Client: Which surface of the target, a TIGR04076 family protein, does this 89-residue minibinder cover?

The target sequence is: MYIKLIKKNLYEDLAKEYCQSEVTSCPAFSEGQEFITRFEKPEGFCDWAWNDIHKFVTVLLSGGNFSKDIFQGWMKDDKTMIACCTDAIRPVTFKIERIDE

The starting binder is: GEIEVEGVKIDYKVLESENSRLVIARLKDYALAIYYELKGPYAKIEILDFSSPPSILKEKYIPLEELKREGIRKILRRYLPELIELVRQ

The two are predicted to dock like this:
């Protein structure tokens, strides 16, 4: 599995309204940060984010895809999924890619 | 590997790392996953549904000693019927 952090977001209006102080984008990751794993949570990967995305990793490892059948018209290829963590204030978006060996 | 349950042949894989194992079987848009660490106390069993946006339908822990005693294939025979039932719906 290849995992890349492709986007960091911050919803400043939501942070201003609901957070006690000013917040920055996610401190757990750097934009463009890359991870390689067989199936385990990578070293230093945020637990919250892993809990949100590991099911997509499992689907891809099973031989599933997000491009065909009920996902027709979604992902461009059968090895990729784009998913984000559930931090609604400052979410991070990952590219999740199965590496065929 | 391959296993036959209720007349259905299902392929499974065993993925290995230094400290953990993942056993994974897929039937159509459903998967059974068994994850364990070699030195941990439990194996985690998940049933995933990706016939729609993916969700975890079931998550269960069993003692790793039970998995070691029974073997992977016997544990698969115990839980794969649930996968087959989901496909037949």
């Amino acid at each position: 599995m290849y995992i890349k952090l492709i986007k960091k977001n911050l919803y400043e209006d939501l942070a201003k309204e609901y957070c006690q102080s000013e917040v920055t984008s996610c401190p757990a990751f750097s934009e463009g940060q890359e991870f390689i794993t067989r199936f385990e949570k990578p070293e230093g990967f945020c637990d919250w984010a892993w809990n949100d995305i590991h099911k997509f990793v499992t689907v891809l490892l099973s031989g599933g895809n997000f491009s065909k059948d009920i996902f027709q018209g979604w992902m461009k290829d059968d090895k990729t999924m784009i998913a984000c963590c559930t931090d609604a204030i400052r979410p991070v978006t990952f590219k999740i890619e199965r590496i065929d060996e | 590997g391959e296993i036959e349950v209720e007349g259905v042949k299902i392929d499974y894989k065993v993925l290995e790392s230094e400290n953990s194992r993942l056993v994974i079987a897929r039937l159509k848009d459903y998967a059974l996953a068994i994850y364990y660490e070699l030195k941990g106390p439990y194996a985690k069993i998940e049933i995933l549904d990706f016939s729609s946006p993916p969700s975890i339908l079931k998550e269960k822990y069993i003692p790793l000693e039970e998995l070691k005693r029974e073997g992977i294939r016997k544990i698969l025979r115990r839980y794969l019927p649930e996968l087959i039932e989901l496909v037949r719906q």

Consultant: Its strands lie across a target helix running through H54, K55, T58, V59, L61 and S62. It also reaches the loop after that helix, and another target loop bearing F39 and E40. Every structure and outcome here is computed, and none is measured in an assay.

Client: Could P53L weaken the interaction with the target?

Consultant: Unlikely; it is predicted to strengthen it, so this design becomes the parent sequence. In this binder loop, leucine only grazes target F71, as proline does, leaving the gain without a clear local cause. Elsewhere, binder K13 gains contact with target S62, binder I24 leaves target T58, and binder R26 moves its hydrogen bond from the target backbone at S62 to G63.

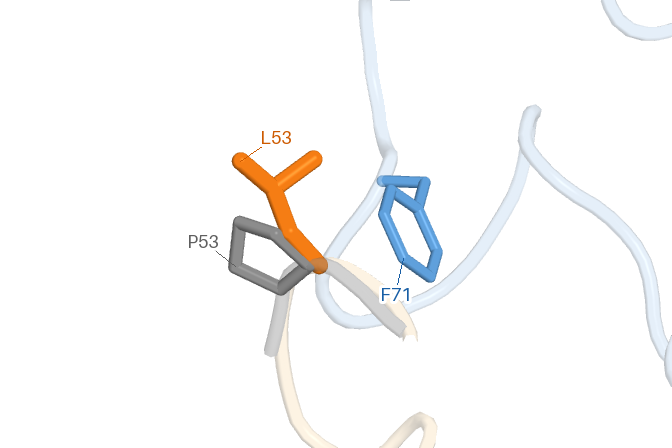
P53L beside target F71, with the old side chain gray, the new one orange and the target's residues blue. These views use one predicted model apiece and draw its polar contacts as dashes; the text goes by what most predictions agree on, which may be fewer bonds.

Client: Does the variant with E46S and L53V lose affinity?

Consultant: Yes, the predicted loss is large, with no reliable bound arrangement. Binder E46, on strand 5, hydrogen-bonds to target H54, and serine may be too short to do so. The loop edit near target F71 could also contribute.

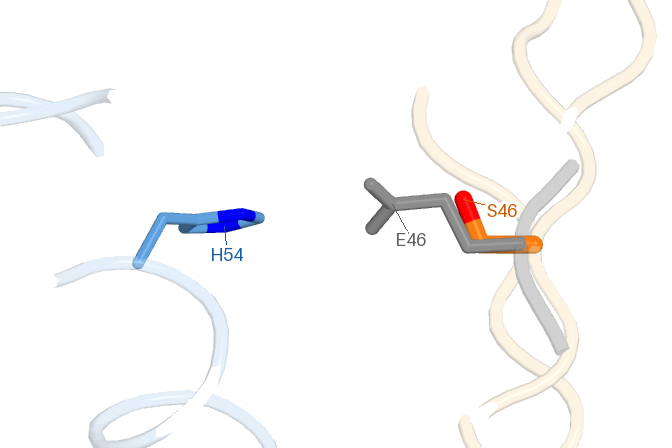
E46S with target H54.

Client: What happens to affinity when E6N is introduced?

Consultant: Predicted affinity holds steady. Neither side chain in this binder loop makes lasting contact with the target, and the parent sequence keeps E6.

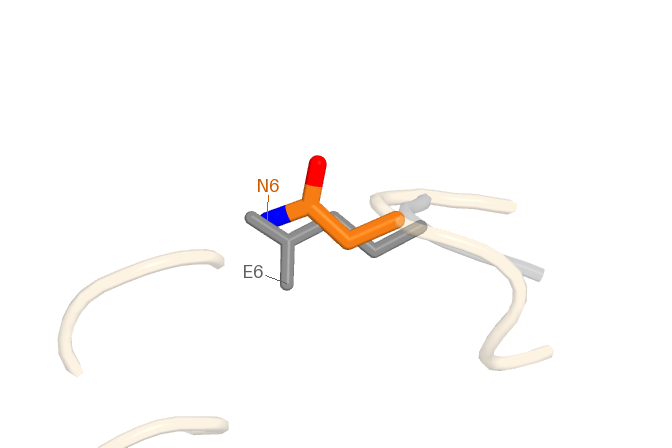
E6N, with no target residue near enough to show.

Client: Good or bad for binding: S51K?

Consultant: Bad, as modelled in this parent sequence. Serine and lysine both merely brush target I70 from a binder loop. Binder K13 loses contact with target S62, but nothing at the edited position explains the drop.

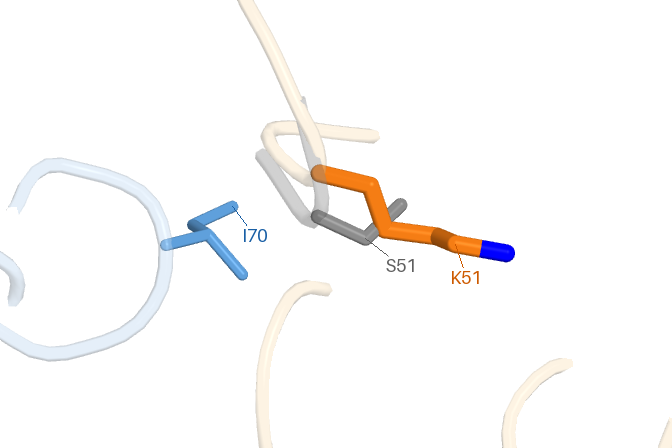
S51K near target I70.

Client: Could S17N, R26H and Y35A together weaken the interaction?

Consultant: Yes, they are expected to weaken it greatly, and no credible complex emerges. In the parent sequence, S17 and Y35 rest against target F39, S17 hydrogen-bonds to target E40, and R26 to the backbone of target G63. Disturbing both target loops at once may be too much, though no edit can be singled out.

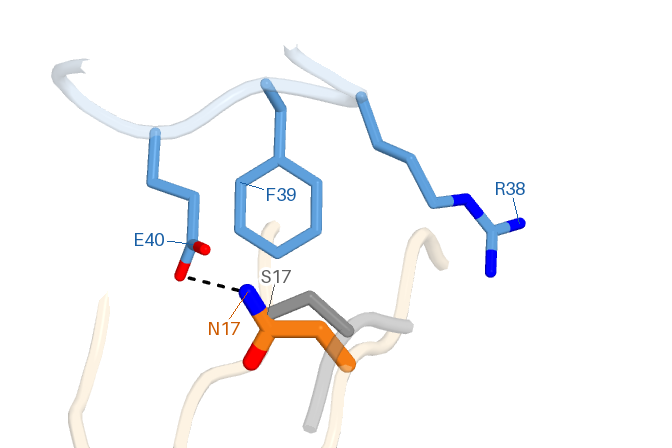
S17N with target R38, F39 and E40.

Client: Does the E16V variant lose affinity?

Consultant: No, predicted affinity is preserved, though the edit is not carried forward. This strand 2 position hydrogen-bonds to target R38 through its own backbone, which valine can do as well as glutamate.

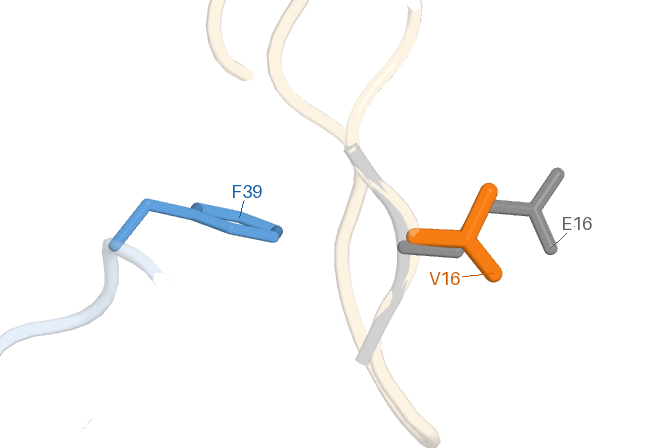
E16V beside target F39.

Client: What happens to affinity with L15Y, L53G and E85R?

Consultant: Computed affinity falls. On strand 2, tyrosine keeps leucine's contacts with target F39 and L61 and adds a hydrogen bond to the L61 backbone. However, binder K13 loses its own bond there, along with its contact with target S62, so the new bond may just displace an old one. Binder position 53 still skims target F71, and position 85, on helix 2, stays unengaged.

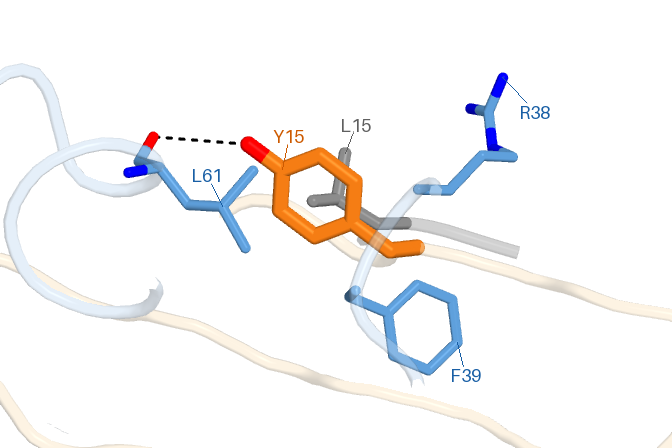
L15Y among target R38, F39 and L61.

Client: Good or bad for binding: L22I with S51M?

Consultant: Very bad, by prediction, with no dependable placement of the binder. In the parent sequence, L22 on strand 3 presses against target F39, while S51 hardly meets target I70. Isoleucine branches closer to the backbone and may fit the ring poorly, but methionine could share the blame.

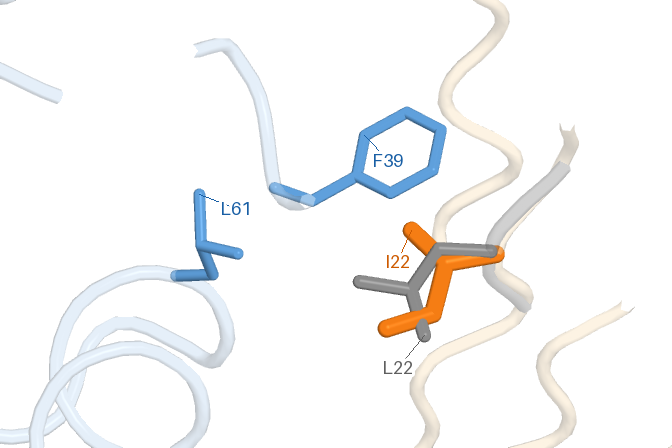
L22I with target F39 and L61.

Client: Could E16G with S51Y weaken the interaction?

Consultant: Yes, severe weakening is predicted, and the binding mode becomes uncertain. Glycine may loosen the binder strand whose backbone bonds to target R38, or tyrosine may crowd the loop near target I70.

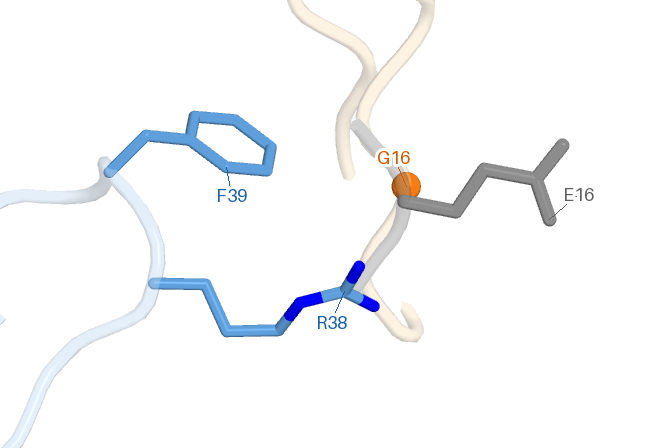
E16G near target R38 and F39.

Client: Does the F50L variant lose affinity?

Consultant: Yes, much of the predicted affinity is lost, and no convincing complex remains. Binder F50 reaches from a loop onto target V59. Leucine is also hydrophobic, so this lone edit suggests that the ring's size or flat shape matters.

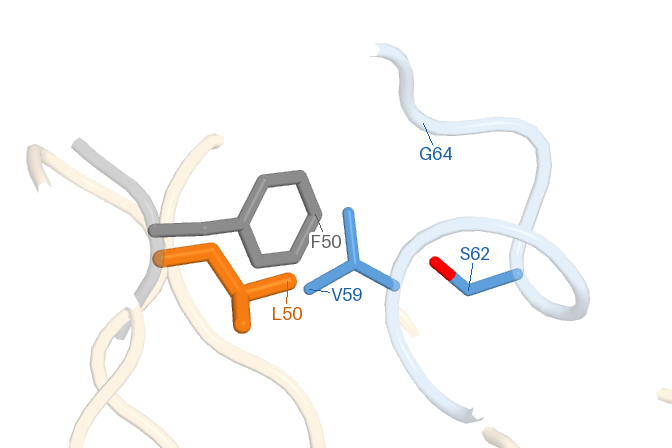
F50L with target V59, S62 and G64.

Client: What happens to affinity with S17N and F50Y?

Consultant: It falls sharply in the prediction. Binder N17 keeps serine's contacts with target F39 and E40 and adds R38, while binder Y50 stays on target V59 and hydrogen-bonds to S62. Binder K13 loses target S62, but the contacts hardly explain so large a fall. Taking the new hydroxyl out of water may cost more than its bond repays.

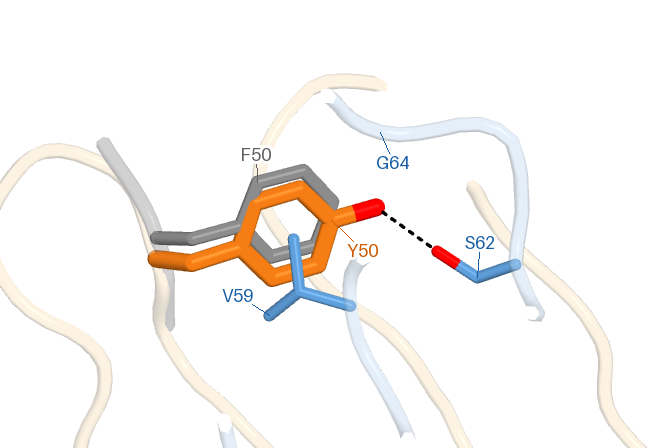
F50Y beside target V59, S62 and G64.

Client: Good or bad for binding: K44S, L48I and F50Y?

Consultant: Bad, the prediction says. On strand 5, binder S44 gives up lysine's faint contact with target H54, and I48 keeps leucine's contacts with target K55 and T58. Binder Y50 lies against target V59 and G64. Both designs carrying this tyrosine fare worse, which casts suspicion on it without isolating it.

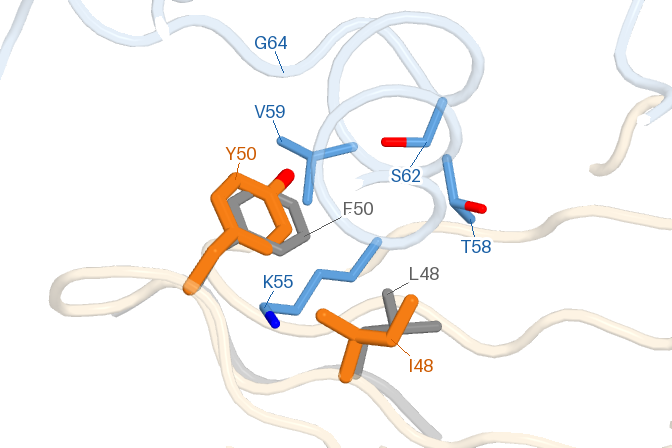
F50Y and L48I with target K55, T58, V59, S62 and G64.

Client: Could E16G, E46I and L48M weaken the interaction?

Consultant: Yes, a large loss is expected, with no trustworthy bound structure. Isoleucine cannot reproduce binder E46's hydrogen bond to target H54. Methionine also changes the shape facing target K55 and T58, and glycine may slacken strand 2 beside target R38, so the cause is unresolved.

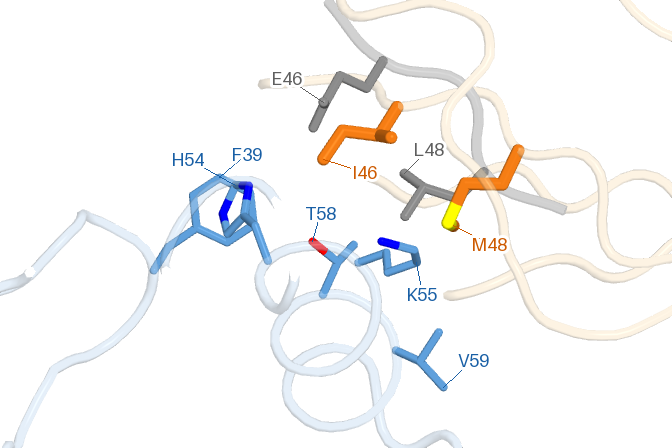
L48M and E46I with target F39, H54, K55, T58 and V59.

Client: Does the L15M variant lose affinity?

Consultant: No, modelled affinity is about the same. Methionine covers target F39 and L61 as leucine does, suggesting that a flexible hydrophobic chain suffices, although binder K13 slips off target S62. The parent sequence keeps L15.

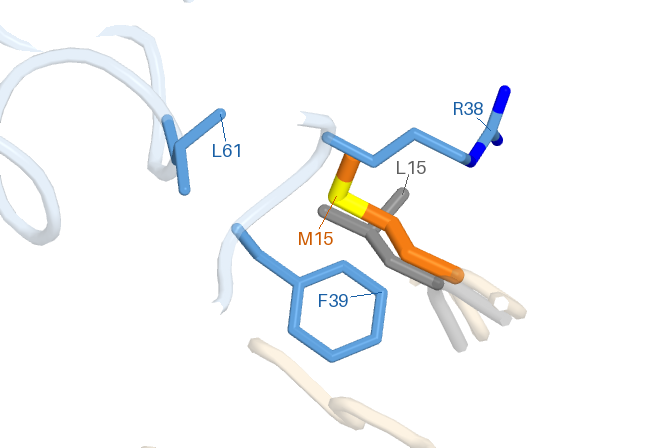
L15M beside target R38, F39 and L61.

Client: What happens to affinity with S20T, E46K and L53I?

Consultant: Predicted affinity drops steeply, and the binder cannot be placed with confidence. Lysine reverses the charge of the binder residue bonded to target H54, near the positive target K55, which plausibly hurts. Threonine's extra methyl beside target F39, or isoleucine near target F71, could matter too.

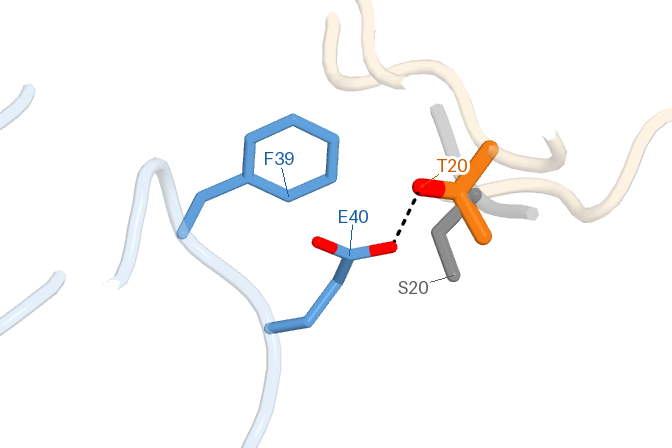
S20T with target F39 and E40.

Client: Good or bad for binding: S51A?

Consultant: Bad, as computed. Alanine grazes target I70 just as serine does, so the contacts offer no explanation.

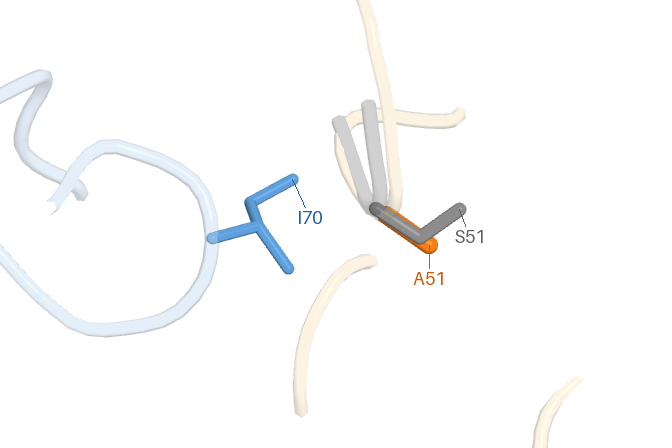
S51A near target I70.

Client: Could A31V, L48I and S52G weaken the interaction?

Consultant: Unlikely; they are predicted to strengthen it, and all three enter the parent sequence. On strand 4, valine settles against target S62, which alanine scarcely reaches. Binder I48 still meets target K55 and T58, and G52 remains at the fringe of target I70 and F71. Binder R26 returns its hydrogen bond to the target S62 backbone and gains contact with G64. Valine may fill a gap, but its share of the gain is unknown.

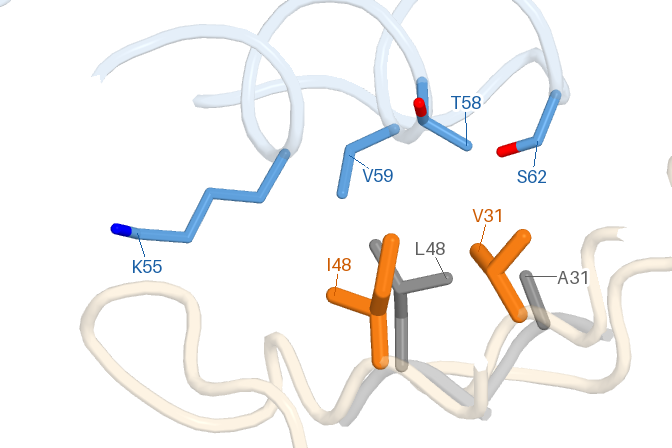
L48I and A31V with target K55, T58, V59 and S62.

Client: Does the variant with D29N and S51K lose affinity?

Consultant: No, it gains predicted affinity, and both edits join the parent sequence. Both loop residues now lie against target I70, where binder D29 makes no lasting contact and S51 only a faint one. Binder R26, V31 and F50 also pick up target G63, V59 and F71, respectively. Since S51K alone is unfavorable in the earlier parent sequence, its effect may depend on its neighbors, or D29N may outweigh it.

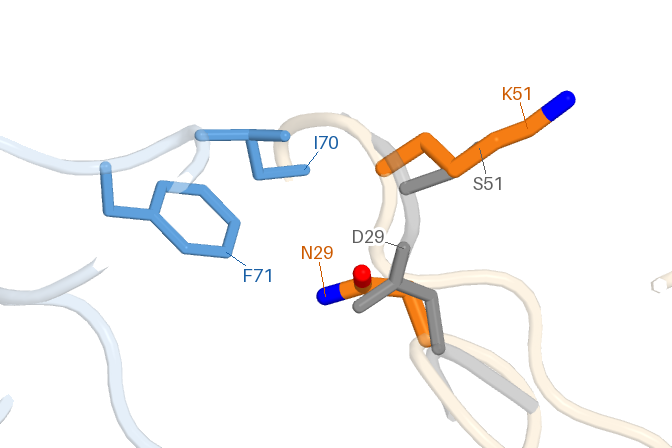
S51K and D29N beside target I70 and F71.

Client: What happens to affinity with E16P, N19Y and F50M?

Consultant: Computed affinity falls a long way. Binder M50 holds target V59 but loses the ring's contacts with G64 and F71, and binder R26, N29 and V31 lose target G63, I70 and V59, respectively. Binder positions 16 and 19 stay marginal, near target R38 to E40. This again points to the ring, although proline could also distort strand 2.

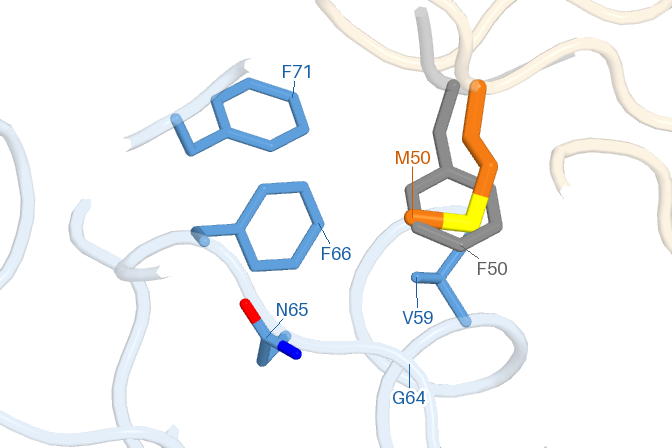
F50M with target V59, G64, N65, F66 and F71.

Client: Which design is best overall?

Consultant: The one carrying D29N, A31V, L48I, S51K, S52G and P53L. It is predicted to bind far better than the start, with a confidently modelled interface.

Its sequence is: GEIEVEGVKIDYKVLESENSRLVIARLKNYVLAIYYELKGPYAKIEIIDFKGLPSILKEKYIPLEELKREGIRKILRRYLPELIELVRQ

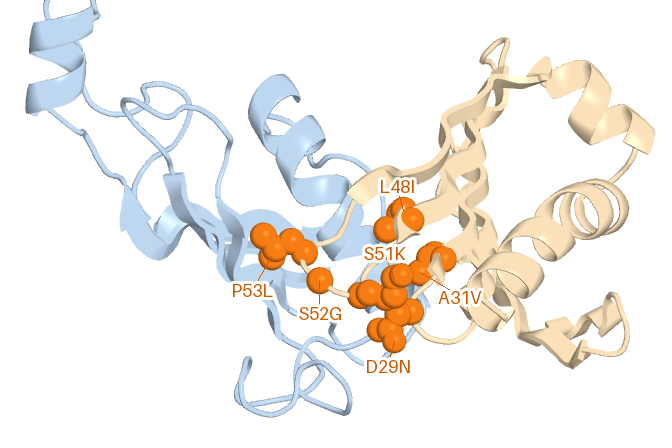
The whole final complex, with the target pale blue, the binder pale orange and side chains that differ from the start as orange spheres.

Client: What does this target want from a binder?

Consultant: The predictions favor a largely hydrophobic face with polar anchors. Binder L15, L22 and Y35 gather around target F39, with methionine tolerated at 15. Aliphatic I24, V31 and I48 cover the target helix, and binder L53 and P54 meet target F56. Binder position 50 favors phenylalanine, spanning target V59, G64 and F71, while binder N29 and K51 together reach target I70.

The favored hydrogen bonds run from the small binder S17 and S20 to target E40, from acidic E46 to target H54, and from the long, basic K13 and R26 to the target backbone at L61 and S62.

The clearest predicted hazard is replacing binder F50. Replacing binder E46 or putting glycine or proline at binder position 16 also looks risky, though only combined edits show it, and lone edits at binder position 51 fare worse. An added hydrogen bond is not by itself a reason to expect tighter binding.